Side-chain changes in a minibinder against Kelch domain containing 3

The target was Kelch domain containing 3, a tetrapod protein, represented by a sequence that may cover only one domain: MPRWTVHLEGGPRRVNHAAVAVGHQVFSFGGYCSGEDYETLRQIDVHVFNAVSLRWRKLPPSACIPSKVPYMRYGHTAVLIDDTIYIWGGRNDTEGACNVLYTFTPGNEQWATPRVSGQIPGARDGHSACVFEKTMLFLVDMSS

Its binding site consisted of beta strands and adjoining loops, offering both exposed backbone for hydrogen bonding and nonpolar side chains for packing. The starting binder had 74 residues: MRVRLPDAEVTVRPRRDRGRLIVDVYVRVGRRVYARRAVLPIAEMIPGEVIEYPLAYRDRRGRPRAVAVEIMRV

A model of the two together, with the target as the first chain:
Amino acid sequence: MPRWTVHLEGGPRRVNHAAVAVGHQVFSFGGYCSGEDYETLRQIDVHVFNAVSLRWRKLPPSACIPSKVPYMRYGHTAVLIDDTIYIWGGRNDTEGACNVLYTFTPGNEQWATPRVSGQIPGARDGHSACVFEKTMLFLVDMSS
Amino acid sequence: MRVRLPDAEVTVRPRRDRGRLIVDVYVRVGRRVYARRAVLPIAEMIPGEVIEYPLAYRDRRGRPRAVAVEIMRV
Repeated sequence: MPRWTVHLEGGPRRVNHAAVAVGHQVFSFGGYCSGEDYETLRQIDVHVFNAVSLRWRKLPPSACIPSKVPYMRYGHTAVLIDDTIYIWGGRNDTEGACNVLYTFTPGNEQWATPRVSGQIPGARDGHSACVFEKTMLFLVDMSS
Repeated sequence: MRVRLPDAEVTVRPRRDRGRLIVDVYVRVGRRVYARRAVLPIAEMIPGEVIEYPLAYRDRRGRPRAVAVEIMRV
């Protein structure tokens, strides 16, 4: 039975990033590294690991409208549903915690901000998420 | 999904049963277990609509606490 061995040279050196596997690629979004700039509203970093070549690459900044692209952040979650990555929450030191849902489509590298309704929670970071059959589930500590 | 909090361990177990999404939430504090079940008919779920299910518990010191599961179908 084959065992996965991942050689992560050149990848991001961060914690509290969110990463999602899509086919033979792993997409990593943002994250925290001490000493980095989380005050400037720059686009979130996207790193892609190729499990065939065993190499990382950093995607160039997106040409999408600025409001469609999340700022650099940490403490967010990312999940894959079908061919779309959903990114929720997280924080930047200027904007604070976020409650906007973002999607990233690996196939064309496009960002979007789909409409969210209902009992929309307050902005948060550090929450946990999972997916079940096209359904996102978030666990929130209400006591904090 | 299983998440550790300072005084609790939270387990979230989704499953499908005959057109319904069933989500069981458990909070374990030592030997005590608190539970809540969400039952959502999938045909009635609106894509992009967030539904929240809080679950209250007491920590090791008896203080009131709460978690919530927020559910959104896409």

The binder's sixth strand paired with the target backbone between Met136 and Ser143, and its fifth strand with the target loop at Ser117 and Gln119. Its first three strands covered target residues including Phe132, Leu137 and Leu139. All structures and outcomes described here were computed, and none was checked by experiment. A script chose the changes, and each trial was built on and compared with the best design so far.

The first trial made the change Glu70Leu in the binder's sixth strand. The glutamate had rested against target Pro121, Phe138 and Val140 and formed a salt bridge with Arg124. Predicted affinity rose, and the change was kept. Leucine gave up the salt bridge but preserved the packing and the backbone hydrogen bonding to Phe138. This largely nonpolar patch probably suited an uncharged side chain, since a salt bridge does not always repay the cost of removing water from a carboxylate.

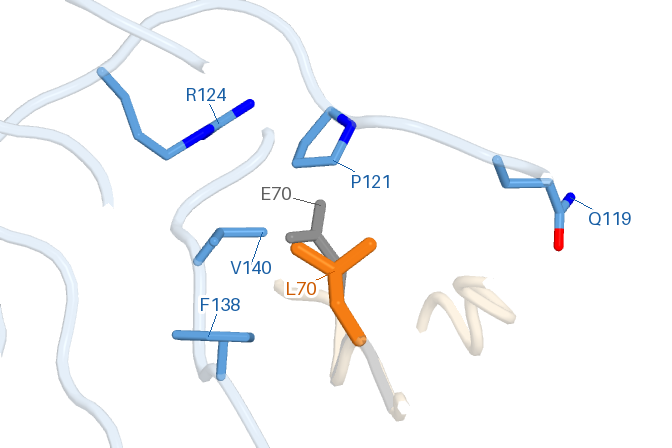
Glu70Leu beside target Gln119, Pro121, Arg124, Phe138 and Val140, with the old side chain gray, the new one orange and target residues blue. In every panel, a dashed line is a polar contact in that particular model; only those that persist from model to model count as bonds in the text.

The second trial combined Pro14His and Ala68His. In the binder's second strand, Pro14 had touched target Phe132 and Leu137, while Ala68, in the sixth, lay against target Met142 and paired with the backbone of Val140. The modelled interface deteriorated sharply, and both changes were discarded. The binder could no longer be placed reliably, so there were no new contacts to interpret. Larger, polar rings may have been hard to accommodate, but either change could have been responsible.

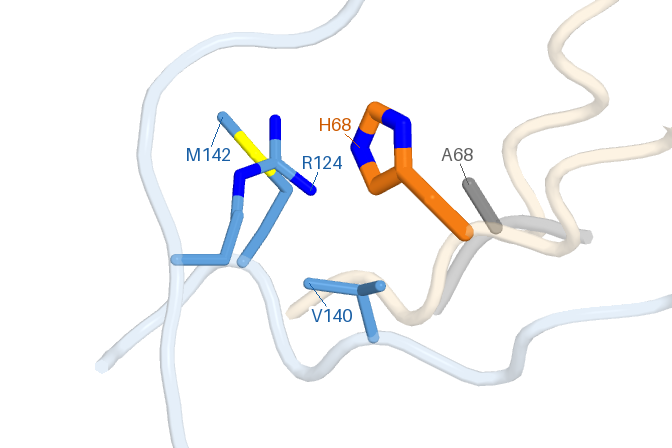
Ala68His with target Arg124, Val140 and Met142.

The third trial paired Ala68Ser, at that same position beside target Met142, with Ile71Asn. Binder Ile71 had only grazed target Thr135, Met136 and Leu137. The predicted effect was neutral, and neither change was adopted. Serine reproduced the alanine's contacts and asparagine remained peripheral, although binder Ala66 lost its hydrogen bonding to target Ser143. A small polar side chain apparently fitted at position 68.

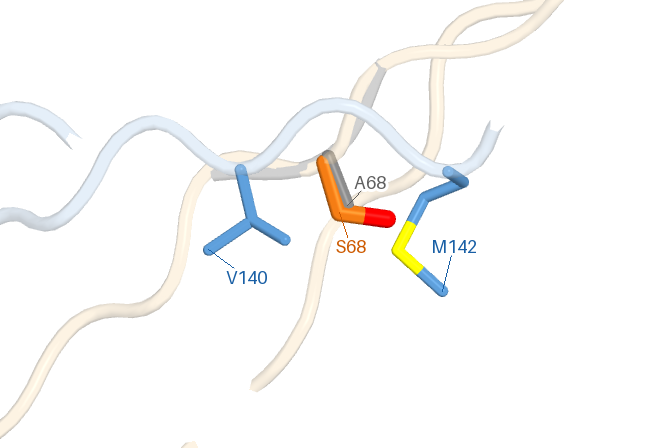
Ala68Ser next to target Val140 and Met142.

In the fourth trial, Val25Ile altered a third-strand residue that had no persistent contact with the target. Predicted affinity stayed about level, so valine remained. Isoleucine did not engage the target either, which probably explains the result, even though binder Ile71 settled against target Leu137.

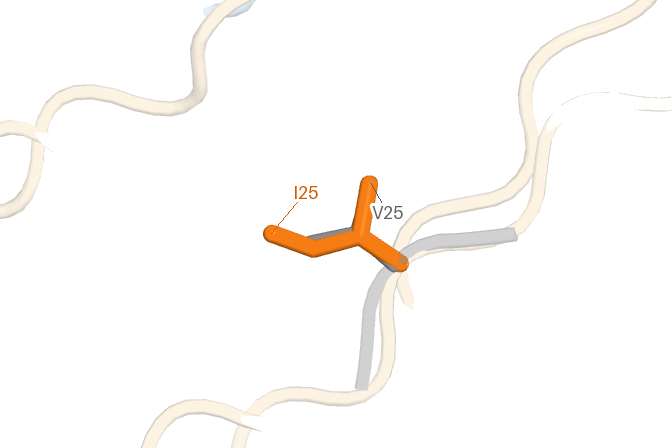
Val25Ile, with no target residue near enough to be drawn.

The fifth trial tested Arg65Gln in the sixth strand, where the arginine had just brushed target Ser143. The change was predicted to be tolerated, without benefit, and was not kept. Glutamine made no lasting contact, suggesting that the positive charge had contributed little at this margin of the site.

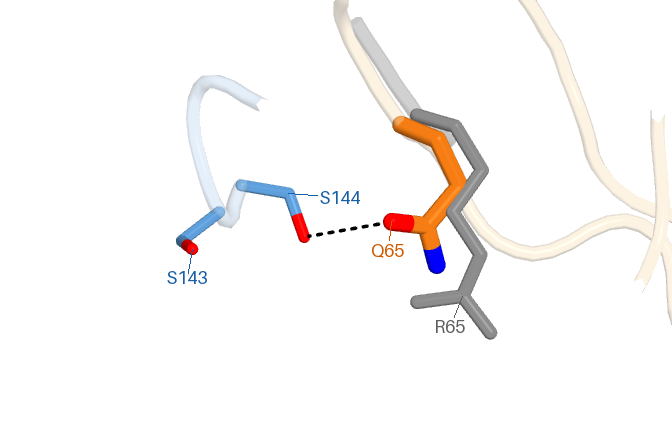
Arg65Gln near target Ser143 and Ser144.

The sixth trial introduced Leu21Tyr and Val74Met. Binder Leu21, in the third strand, had packed against target Phe132 and Thr135, and the terminal Val74 against target Ile81, Tyr86 and Lys134. The calculation disfavored the pair, which was dropped. Both new residues retained the old contacts, with tyrosine adding a hydrogen bond to target Thr135 and methionine reaching target Met136. Among other shifts, binder Arg73 lost its hydrogen bond to Thr135 and binder Met72 its contact with Met136. The larger side chains may have competed with their neighbors, though their separate effects were not tested.

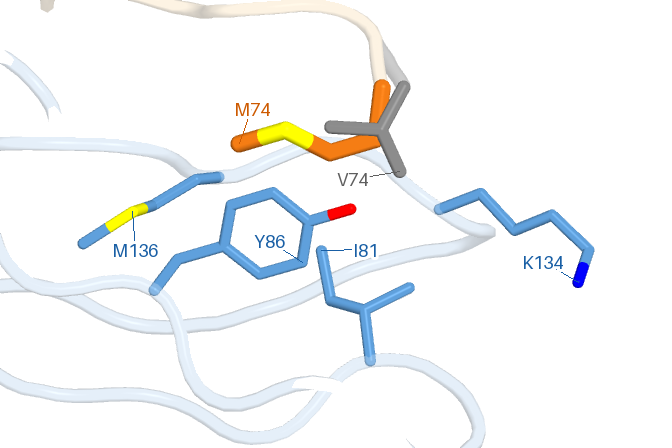
Val74Met among target Ile81, Tyr86, Lys134 and Met136.

The seventh trial, Val69Leu, lengthened a sixth-strand side chain that had rested on target Leu137. The modelled interface was about as good as before, and valine stayed. Leucine only skimmed target Leu137, Phe138 and Leu139, but new packing by binder Val3 and Ile71 may have compensated.

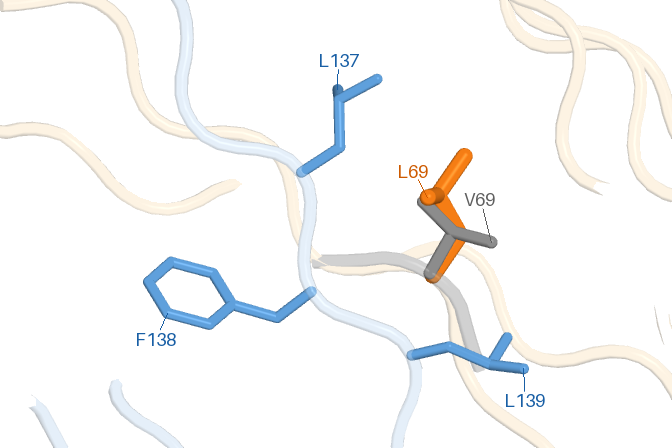
Val69Leu alongside target Leu137, Phe138 and Leu139.

The eighth trial made the change Leu70His, replacing the leucine that lay against target Pro121, Phe138 and Val140. The modelled interface improved, and this became the best design so far. Histidine kept the packing on Pro121 and Phe138 and the backbone pairing, but let go of Val140. Binder Val50 gained contact with target Ile120, while binder Met72 lost target Met136. A flat, often uncharged ring with polar edges may have suited this junction of strand and loop better than either a carboxylate or a plain hydrocarbon.

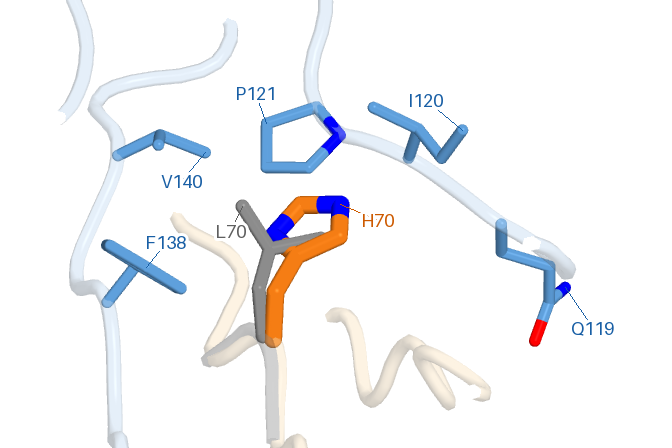
Leu70His with target Gln119, Ile120, Pro121, Phe138 and Val140.

The ninth trial joined Val23Ile with Ile71His. In the binder's third strand, Val23 had packed against target Leu137, whereas Ile71 made only glancing contact with target Thr135 through Leu137. Predicted affinity hardly moved, and the pair was set aside. Each replacement touched what its predecessor had, so the added bulk seemingly found nothing more to grip.

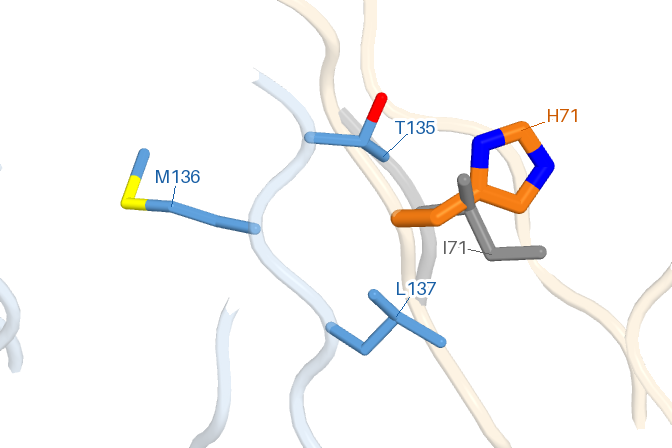
Ile71His beside target Thr135, Met136 and Leu137.

The tenth trial combined Val3His and Leu21His. Binder Val3, in the first strand, had touched target Leu139, and Leu21 had lain on target Phe132 and Thr135. The pair was predicted to be advantageous, and both changes were carried forward. His3 kept Leu139, extended to target His127 and Ser128, and hydrogen bonded to the serine. His21 kept Phe132 and exchanged Thr135 for target Glu133. Binder Leu5, Val12 and Leu40 also gained contacts, while Arg16, Val23 and Arg73 lost some. Histidines plausibly suited these borders between nonpolar and polar surface, but neither could be credited alone.

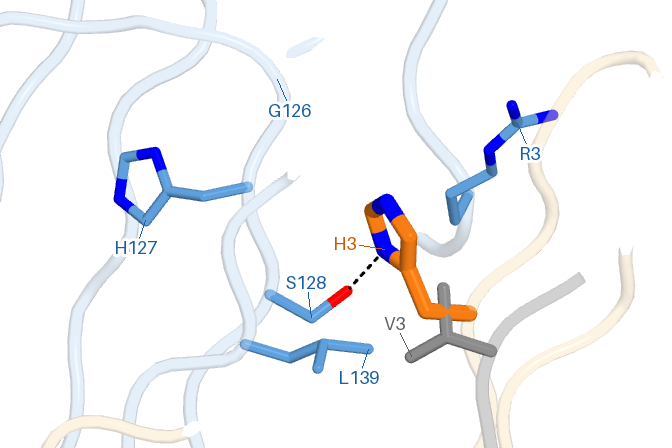
Val3His near target Gly126, His127, Ser128 and Leu139.

The eleventh trial made the changes Met1Pro and Val23Leu. Binder Met1 had stretched across target Ser128, Ala129 and Cys130, while Val23 by now scarcely reached target Leu137. Predicted affinity fell, and the changes were rejected. Proline retained only a faint contact with Cys130, leucine remained marginal, and binder His3, Ile42 and Val67 each lost packing. Removal of the long methionine side chain was the likelier cause, although the trial did not isolate it.

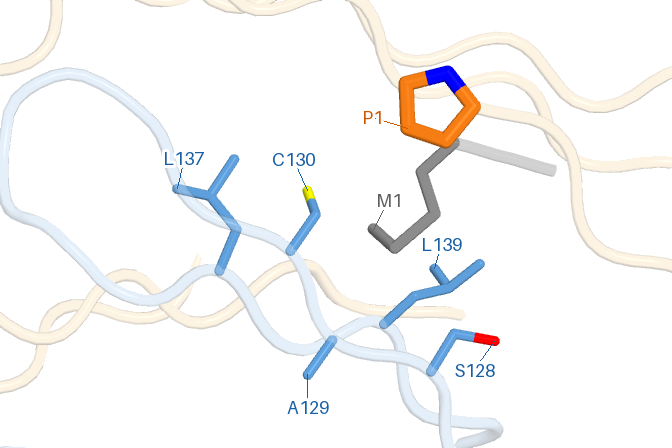
Met1Pro with target Ser128, Ala129, Cys130, Leu137 and Leu139.

In the twelfth trial, Gly48Arg added a side chain to a fifth-strand residue that had only paired with the backbone of target Ser117. The calculation showed no clear preference, so glycine was retained. Arginine preserved the pairing and reached target Pro114 and Arg115. This and other gains may have been offset in a binder loop, where Ile42 lost its hold on target Phe132, Glu133 and Thr135.

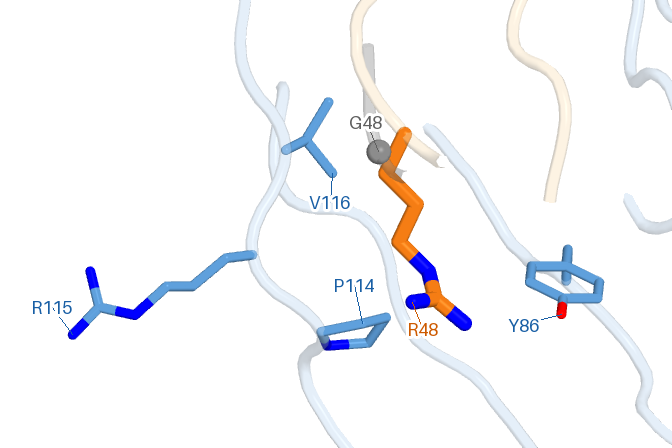
Gly48Arg beside target Tyr86, Pro114, Arg115 and Val116.

The thirteenth trial tested Val50Leu in the same strand. Valine had paired with the backbone of target Ser117 and Gln119 and packed against Gln119 and Ile120. The predicted effect was negligible, and the change was not taken up. Leucine kept the pairing and touched target Val116, Ile120, Pro121 and Phe138, but no longer packed against Gln119, and binder Met72 lost Val116. Packing appeared to have been redistributed with little net gain.

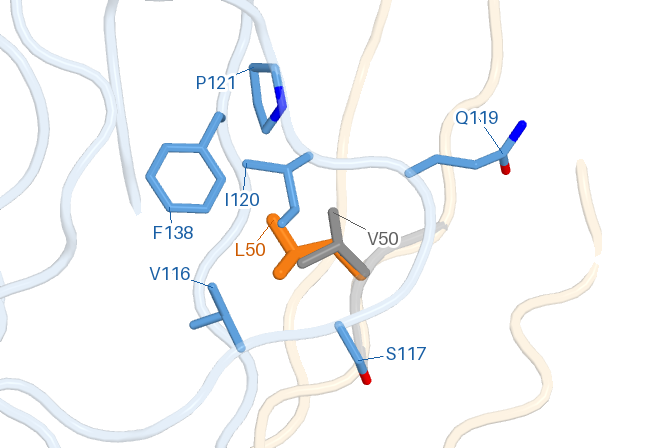
Val50Leu among target Val116, Ser117, Gln119, Ile120, Pro121 and Phe138.

The fourteenth trial, Glu49Thr, changed the neighboring binder residue, which had lightly touched target Ser117. Predicted affinity was essentially unchanged, and glutamate stayed. Threonine made the same slight contact, suggesting that this side chain mattered little to the interface.

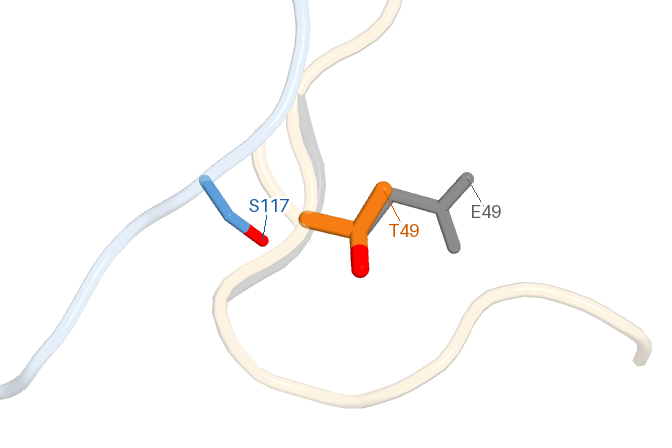
Glu49Thr near target Ser117.

The fifteenth trial made the change Val69Ile, again replacing the valine that sat on target Leu137. Isoleucine was predicted to be tolerated but no better, and was not adopted. It kept Leu137 and added target Leu139. Together with the earlier leucine result, this suggested that several aliphatic shapes served about equally here.

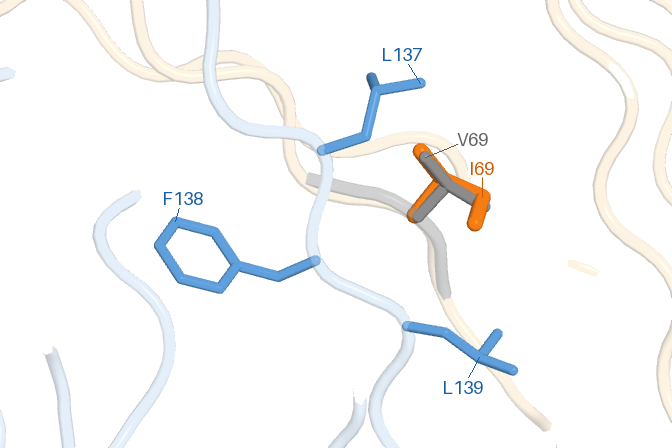
Val69Ile with target Leu137, Phe138 and Leu139.

The sixteenth trial introduced Leu40Tyr in the fourth strand, where leucine had leaned on target Phe132. The modelled interface neither improved nor deteriorated appreciably, and leucine remained. Tyrosine only brushed target Phe132 and Thr135, and binder Ile42 lost packing. Gains elsewhere, including a hydrogen bond from binder His21 to target Glu133, may have balanced these losses.

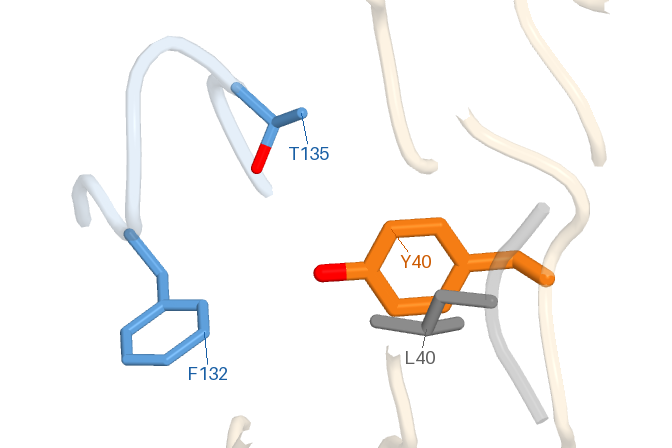
Leu40Tyr next to target Phe132 and Thr135.

The best design overall came from the tenth trial and differed from the start by Val3His, Leu21His and Glu70His. Its interface was modelled with confidence, and the calculation favored it by a wide margin over the starting design. Its sequence was: MRHRLPDAEVTVRPRRDRGRHIVDVYVRVGRRVYARRAVLPIAEMIPGEVIEYPLAYRDRRGRPRAVAVHIMRV

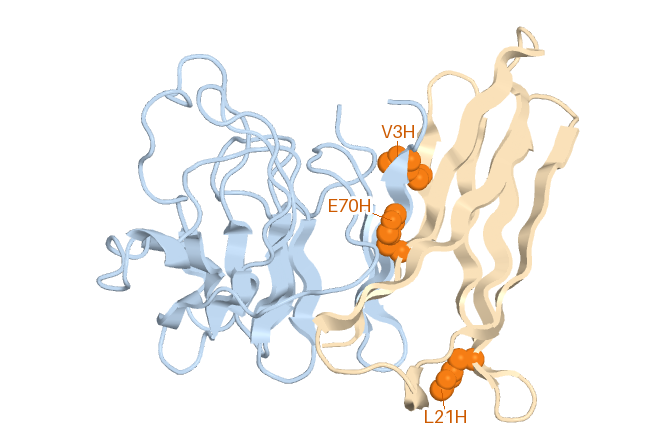
The whole final complex, with the target pale blue, the binder pale orange and the side chains that differ from the start as orange spheres.

Against this target, the predictions favored a binder built on backbone pairing, with positions 66, 68, 70 and 72 following target Met136 through Ser143, and positions 48 and 50 meeting target Ser117 and Gln119. Nonpolar binder residues, including Val10, Val12, Pro14, Leu40, Ile42, Val67 and Val69, covered target Phe132, Leu137 and Leu139, while Met1, Met72 and Val74 extended the packing. At binder position 70, histidine was preferred to leucine and leucine to glutamate; in the final model, His70 packed against target Pro121 and Phe138 and also hydrogen bonded to the backbone of Gln119. Histidines at binder positions 3 and 21 were favored as a pair, at the polar borders of the nonpolar surface.

The predictions gave little reason to alter peripheral binder positions 25, 49 and 65, or to add bulk at 40, 48, 50 and 69. They argued against Met1Pro with Val23Leu, against Leu21Tyr with Val74Met and, most strongly, against histidines at both 14 and 68, where the best design kept a compact proline and alanine.